The target was 7,8-dihydroneopterin aldolase from Nocardioides zeae.

Target sequence: MTDELAVRGIECWAHHGVFPDERREGQRFVVDLVLGLDTAPAAASDDLHDTVDYGSLTMAVKAAVESDPVDLVETVVQRIADVVLLERRVEWVRVTLHKPDAPIPTTFTDVALTIERKRGPR

Starting nanobody, numbered sequentially along the chain: QVQLVETGGGLVQPGGSLKLSCAASGSTSSIRAMGWYRQAPGKQRELVATMYGNLPFISEDSVKGRFTISRDNAKNTVYLQMNSLKPEDTAVYYCNARTSGYIIYEYWGQGTQVTVSS

Folding the sequences together gives this model.
Amino acid sequence: MTDELAVRGIECWAHHGVFPDERREGQRFVVDLVLGLDTAPAAASDDLHDTVDYGSLTMAVKAAVESDPVDLVETVVQRIADVVLLERRVEWVRVTLHKPDAPIPTTFTDVALTIERKRGPR
Amino acid sequence: QVQLVETGGGLVQPGGSLKLSCAASGSTSSIRAMGWYRQAPGKQRELVATMYGNLPFISEDSVKGRFTISRDNAKNTVYLQMNSLKPEDTAVYYCNARTSGYIIYEYWGQGTQVTVSS
Repeated sequence: MTDELAVRGIECWAHHGVFPDERREGQRFVVDLVLGLDTAPAAASDDLHDTVDYGSLTMAVKAAVESDPVDLVETVVQRIADVVLLERRVEWVRVTLHKPDAPIPTTFTDVALTIERKRGPR
Repeated sequence: QVQLVETGGGLVQPGGSLKLSCAASGSTSSIRAMGWYRQAPGKQRELVATMYGNLPFISEDSVKGRFTISRDNAKNTVYLQMNSLKPEDTAVYYCNARTSGYIIYEYWGQGTQVTVSS
């Protein structure tokens, strides 16, 4: 059982998608993260070096989403998980990528993909 | 299996430069990130910089502007250019590679010593 740290509502503007307008104009993407980690060391020490710097992590995720356009949301969400897991204190991550302005010719609220990924054995 | 071989370490005077190189071989197709960690005596291993695809991540403000990470995809090689070296940069520098997928695996090099001393 791990503790959970959530970072929700990371707003990004990016050019992912298969349609020319998506690549040219871009659109809004929103990222929600839940990080699995052990908070006991930081709680005992009150030392920033014993915890996840969620500020820097958020900026890393935003940079990853806003770069290198790809076709599929599946590719983007895997990239986000890979980037989050560069932080060694994170044992697993749940990532939700929202694409609310997807070019679908009907009224809808959101397109979202959620994945979980974890660190392999050391 | 992935093997990582570091080169480029050594002894350098303060203010000097070194360029570290790490070449990956073996089953490299699943590798998405390659980068550098360092470990000074008595300290834990810490991230210095990594390339995820073409995206660089540099972990500390104290190395930003001094260290640059780059990648040669054709050679499966990542480089760390270290400029304006300081004694506190003295450490063993380890190459790290990470996979992508449901489970993210790590591979480590043997390490290369960087010593900054007058």

All structures and binding effects described here, however plausible, were computed rather than measured.

The first variant combined Y52R, S100G, G101P and Y102E. Binder Y52 had rested against target R79, D82 and V83 and hydrogen-bonded to D82, while S100, G101 and Y102 in CDR3 had shared hydrogen bonds with target Q78, D82, R117 and K118. With these changes, the complex was predicted to be far less stable. No reliable pose emerged, so lost hydrogen bonding was only a possible cause.

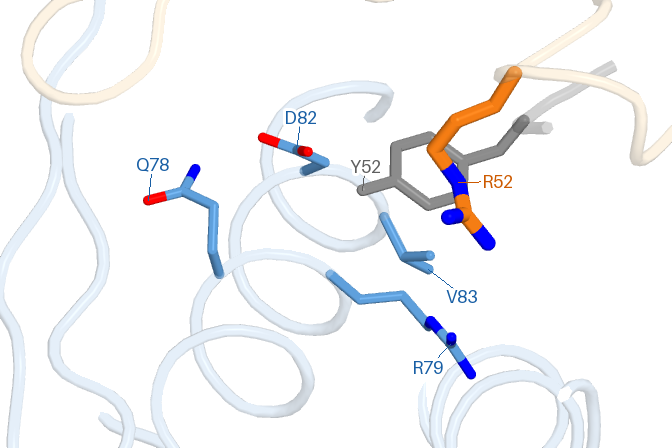
Y52R near target Q78, R79, D82 and V83, with the old side chain gray, the new one orange and target residues blue. Dashes in these pictures mark polar contacts in a single prediction; a bond that most other predictions lack is treated as absent in the text.

The next variant carried A33S, Y52F, G101Y and E106D. Besides the Y52 contacts, A33 had grazed target L86, the G101 backbone had bonded to target Q78 and R117, and E106 had formed salt bridges with target R88 and R119. Relative to the parent sequence, predicted binding deteriorated. F52 lay against D82 and L86, but neither it nor binder S100 hydrogen-bonded to D82, and D106 paired only with R119. The missing hydroxyl and the shorter acid may both have contributed.

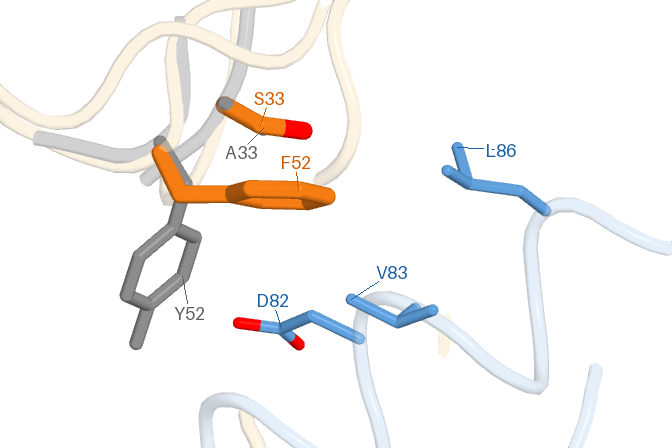
Y52F and A33S near target D82, V83 and L86, with the old binder laid onto the new pose.

L55Y, R98Y, I103V and E106W were evaluated together. Binder L55 had contacted target A64 and S67, R98 the backbone of target L85 and L86, I103 target K118, and E106 target R88 and R119. The result was modelled as a far looser binder than the parent sequence. It could not be placed with confidence, although added aromatic bulk and the loss of the glutamate were plausible causes.

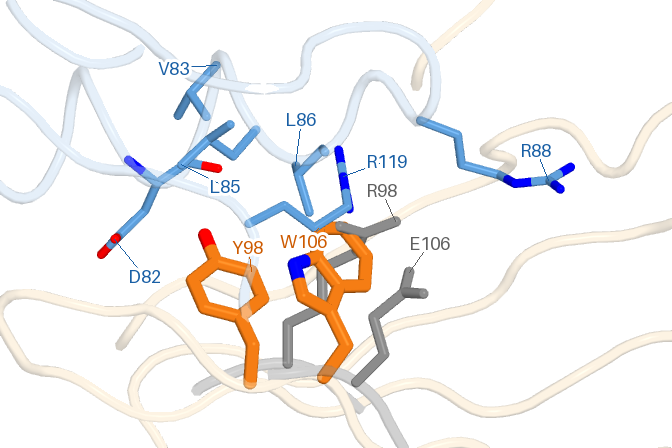
R98Y and E106W near target D82, V83, L85, L86, R88 and R119.

I31V altered a CDR1 residue that had no persistent contact with the target. Bearing this substitution, the binder was predicted to bind more strongly, and it became the parent sequence. V31 also stayed clear of the target, so the contacts did not explain the gain.

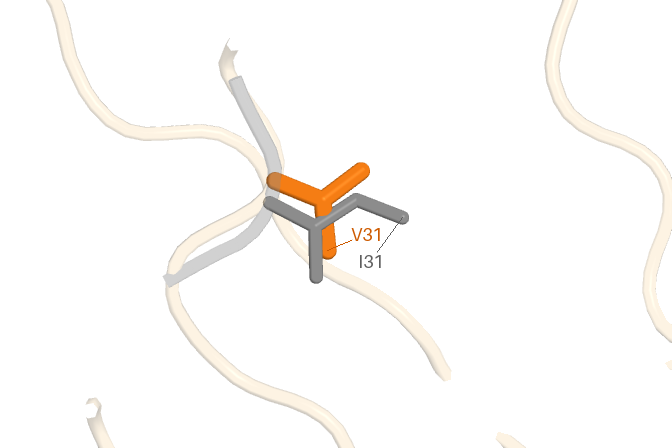
I31V, with no target residue close enough to be drawn.

I58F, Y102G and Y105E came next. Binder I58 had lain off the interface, whereas Y102 had leaned on target R117 and Y105 on target G120 and P121. Computed affinity stood far below that of the parent sequence. F58 and E105 made no lasting contact, G102 only brushed R117 and K118, and binder I103 came away from K118. Weaker packing along the target's C-terminal segment probably contributed.

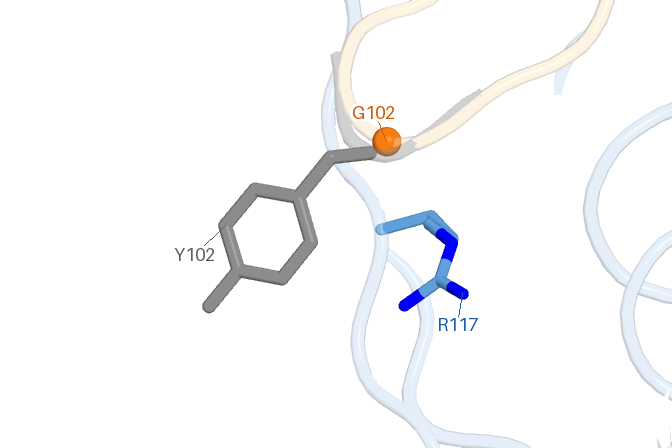
Y102G beside target R117.

N54S replaced a CDR2 asparagine that had no regular partner on the target. With this change, the complex was expected to be about as stable as before, and the parent sequence was kept. S54 gained a hydrogen bond to target D68, which perhaps did little more than replace bonds to water.

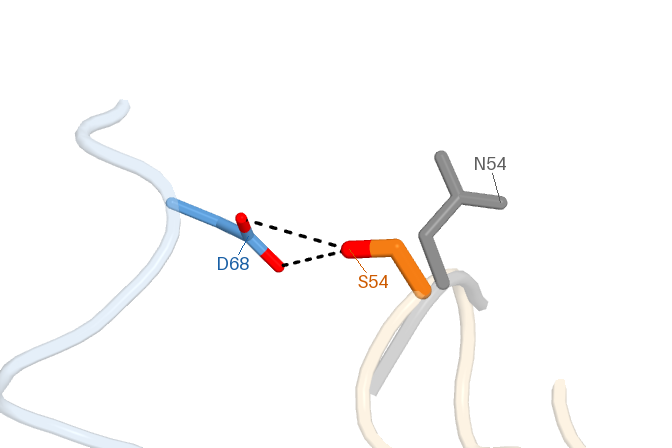
N54S beside target D68.

Another variant combined R32F, F57Y and Y105I. Binder R32 had skimmed target D82, F57 had sat against target A60 and V83, and Y105 had covered target G120 and P121. Modelled binding deteriorated sharply relative to the parent sequence. No dependable pose was obtained. A hydroxyl at position 57 might have suited the nonpolar patch poorly, but no single change could be blamed.

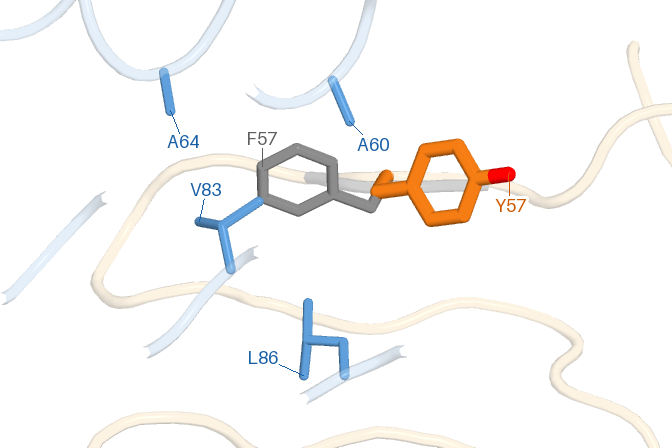
F57Y near target A60, A64, V83 and L86, with the variant laid onto the earlier design's pose.

P56V, R98G, T99S and Y102E were assessed as a set. Binder R98 had bonded to the target L85 backbone and touched L86, close to the like charge of target R119. P56 had lacked a stable contact, T99 had grazed target D82, and Y102 had rested on target R117. The resulting binder was predicted to be about as tight as the parent sequence, which was retained. G98 lost the arginine's contacts and E102 touched the target only lightly, while binder E106 gained packing with target R88. Relief of charge repulsion may have offset the losses.

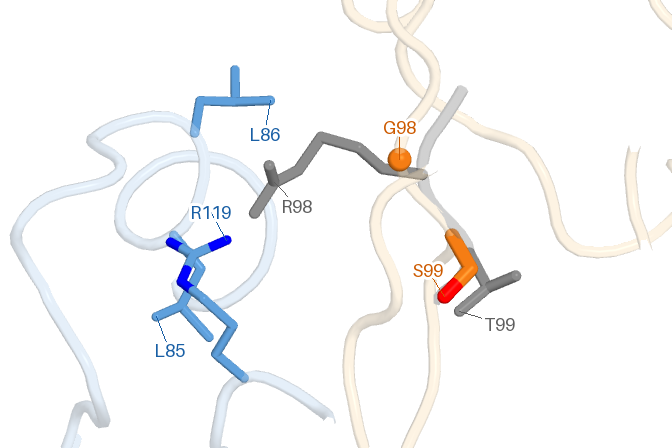
R98G and T99S near target L85, L86 and R119.

F57R exchanged the CDR2 ring that had lain against target A60 and V83. Bearing it, the binder was computed to bind less strongly. R57 kept contact with A60 and formed a salt bridge with target E87, but no longer packed against V83. The ion pair apparently did not compensate for removing an aromatic ring from this hydrophobic helical surface.

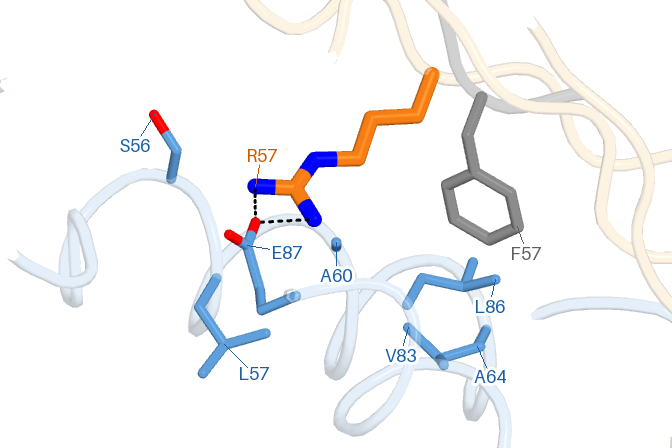
F57R among target S56, L57, A60, A64, V83, L86 and E87.

N54S was then combined with R98Q and Y102P. Binder N54 had lacked a partner, R98 had engaged target L85 and L86 near R119, and Y102 had contacted target R117. Predicted affinity stood above that of the parent sequence, and all three changes were carried forward. S54 bonded to target D68, Q98 bonded to the target D82 backbone while still touching L86, and P102 made only glancing contact. Binder E106 again settled against target R88. Glutamine plausibly removed repulsion while preserving contact, although its effect was not isolated.

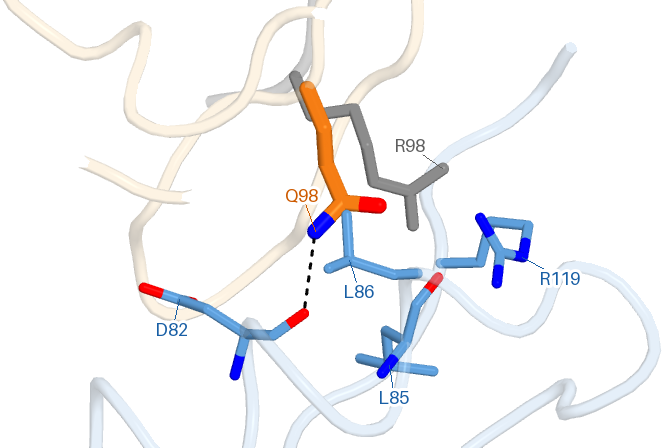
R98Q near target D82, L85, L86 and R119.

Y105E, on its own, replaced the CDR3 tyrosine that lay over target G120. Once the binder acquired this change, the modelled complex was less stable. E105 merely skirted target G120 and P121. Glycine leaves its backbone open to a flat ring, which a charged, flexible side chain probably replaced poorly.

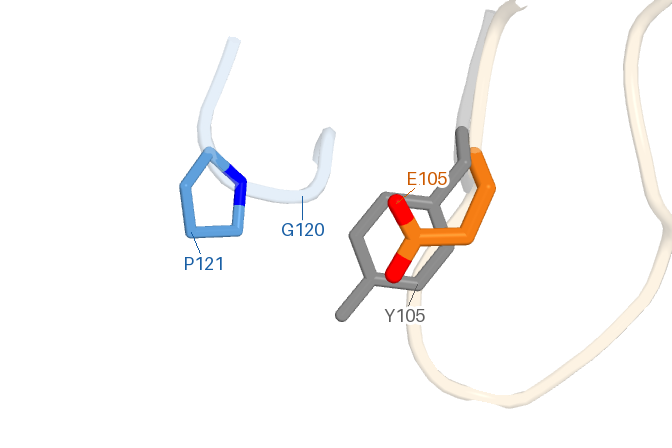
Y105E beside target G120 and P121.

The following variant carried L55V, P102W, I103D and E106T. Binder L55 had touched target A64, P102 had brushed target R117 and K118, I103 had rested on K118, and E106 had paired with target R88. Relative to the parent sequence, computed binding weakened. D103 gained a salt bridge with K118, but V55, W102 and T106 made only marginal contacts, and the bond from S54 to target D68 disappeared. Losing the R88 pairing and some CDR2 contact may have outweighed the new bridge.

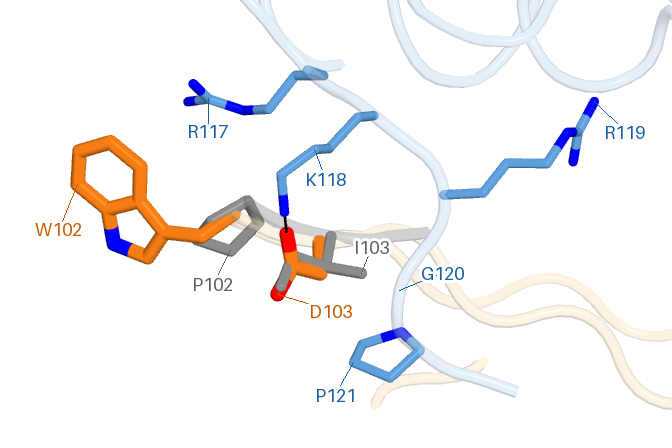
I103D and P102W along target R117, K118, R119, G120 and P121.

P56I, I58G, P102E and I103V were evaluated next. Binder P56 and I58 had made no sustained contact, P102 had lightly touched target R117 and K118, and I103 had lain against K118. The result was a tighter predicted binder, which became the parent sequence. V103 kept the K118 contact, E102 remained peripheral, and I56 and G58 stayed off the target, leaving the gain unexplained by contacts. Altered loop shape or attraction between E102 and the basic target strand remained possibilities.

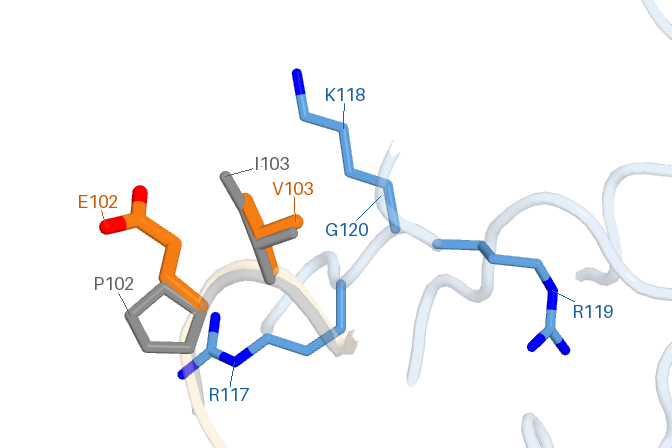
I103V and P102E along target R117, K118, R119 and G120.

S54I, L55G and Y105R were introduced together. Binder S54 had bonded to target D68, L55 had fitted against target A63 and A64, and Y105 had covered target G120. Bearing these substitutions, the binder was expected to bind far less strongly. G55 lost contact, and I54 and R105 scarcely reached their former partners. Reduced packing in both loops was a likely cause, since the D68 bond alone had earlier made little difference.

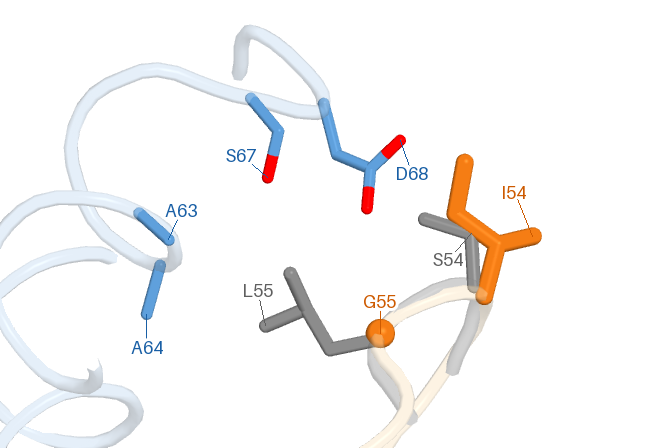
L55G and S54I near target A63, A64, S67 and D68.

L55R, F57L and Y105E formed another variant. Binder L55 had met target A63 and A64, F57 target A60, V83 and L86, and Y105 target G120. Modelled affinity fell far below that of the parent sequence. R55 hydrogen-bonded to target S67, but L57 and E105 kept only faint contacts, and binder S54 let go of target D68. Poorer coverage of the nonpolar helical surface probably added to the cost already seen for Y105E.

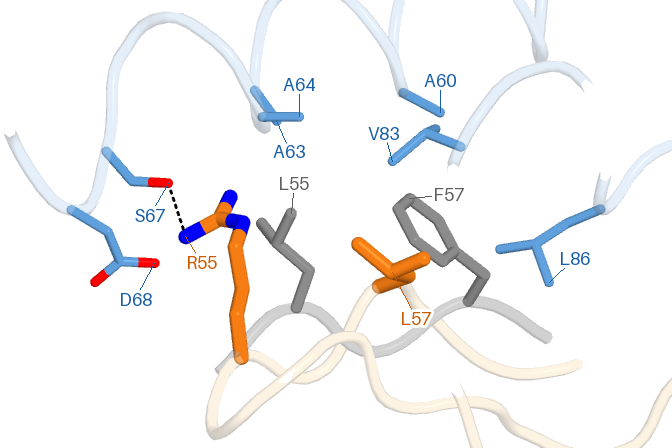
L55R and F57L near target A60, A63, A64, S67, D68, V83 and L86.

Y52E, Q98R, E102H and E106Q were tried in combination. Binder Y52 and Q98 had both hydrogen-bonded to target D82, E102 had grazed target R117 and K118, and E106 had formed a salt bridge with target R88. With these changes, the complex was predicted to be far less stable. E52 put a negative charge beside D82, and Q106 lost the R88 pairing. These penalties seemingly outweighed the bonds from R98 and H102 to the target backbone and a new salt bridge from binder R32 to D82.

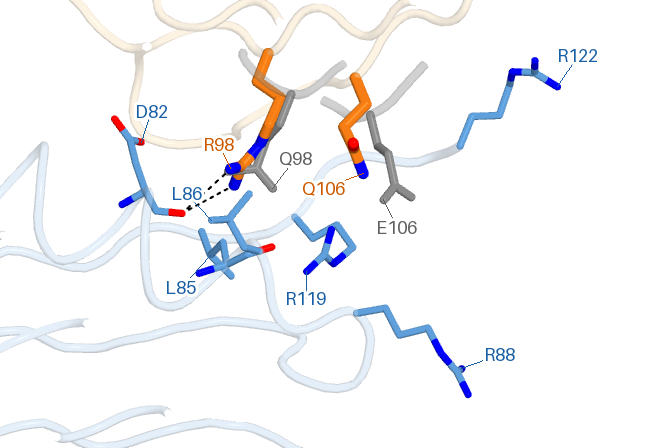
Q98R and E106Q near target D82, L85, L86, R88, R119 and R122.

The best design overall differed from the start by I31V, N54S, P56I, I58G, R98Q, Y102E and I103V. It was predicted to bind far better than the starting nanobody, with a confidently modelled interface.

Final sequence: QVQLVETGGGLVQPGGSLKLSCAASGSTSSVRAMGWYRQAPGKQRELVATMYGSLIFGSEDSVKGRFTISRDNAKNTVYLQMNSLKPEDTAVYYCNAQTSGEVIYEYWGQGTQVTVSS

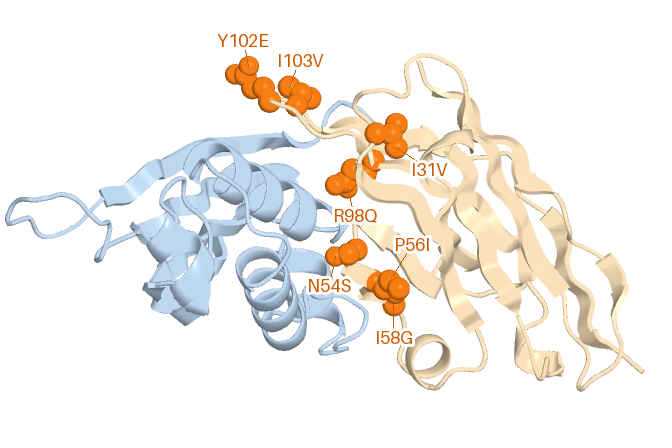
The whole final complex, with the target pale blue, the binder pale orange and side chains that differ from the start as orange spheres.

The predictions favored a binder that covered the target's helices with hydrophobic CDR2 side chains: leucine at 55 against A63 and A64, and phenylalanine at 57 against A60, V83 and L86. Target D82 was best met by neutral hydrogen-bond donors, namely binder Y52, Q98 and S100. Along the target's C-terminal segment, the favored CDR3 had a nonpolar residue at 103, backbone pairing through I104, and tyrosine at 105 over G120. Target R88 was held by a glutamate at 106 together with framework Y37 and W108. Among these positions, only 57 and 105 were tested by single changes, and 37, 104 and 108 were never varied. Position 102 tolerated quite different residues, and some gains came without new contacts.

The predictions disfavored trading the rings at 57 and 105 for charged side chains, even where a salt bridge resulted. Combined changes also argued, less directly, against an acid at 52 beside target D82, an arginine at 98 near target R119, a smaller residue at 55, and shortening or neutralizing the glutamate at 106.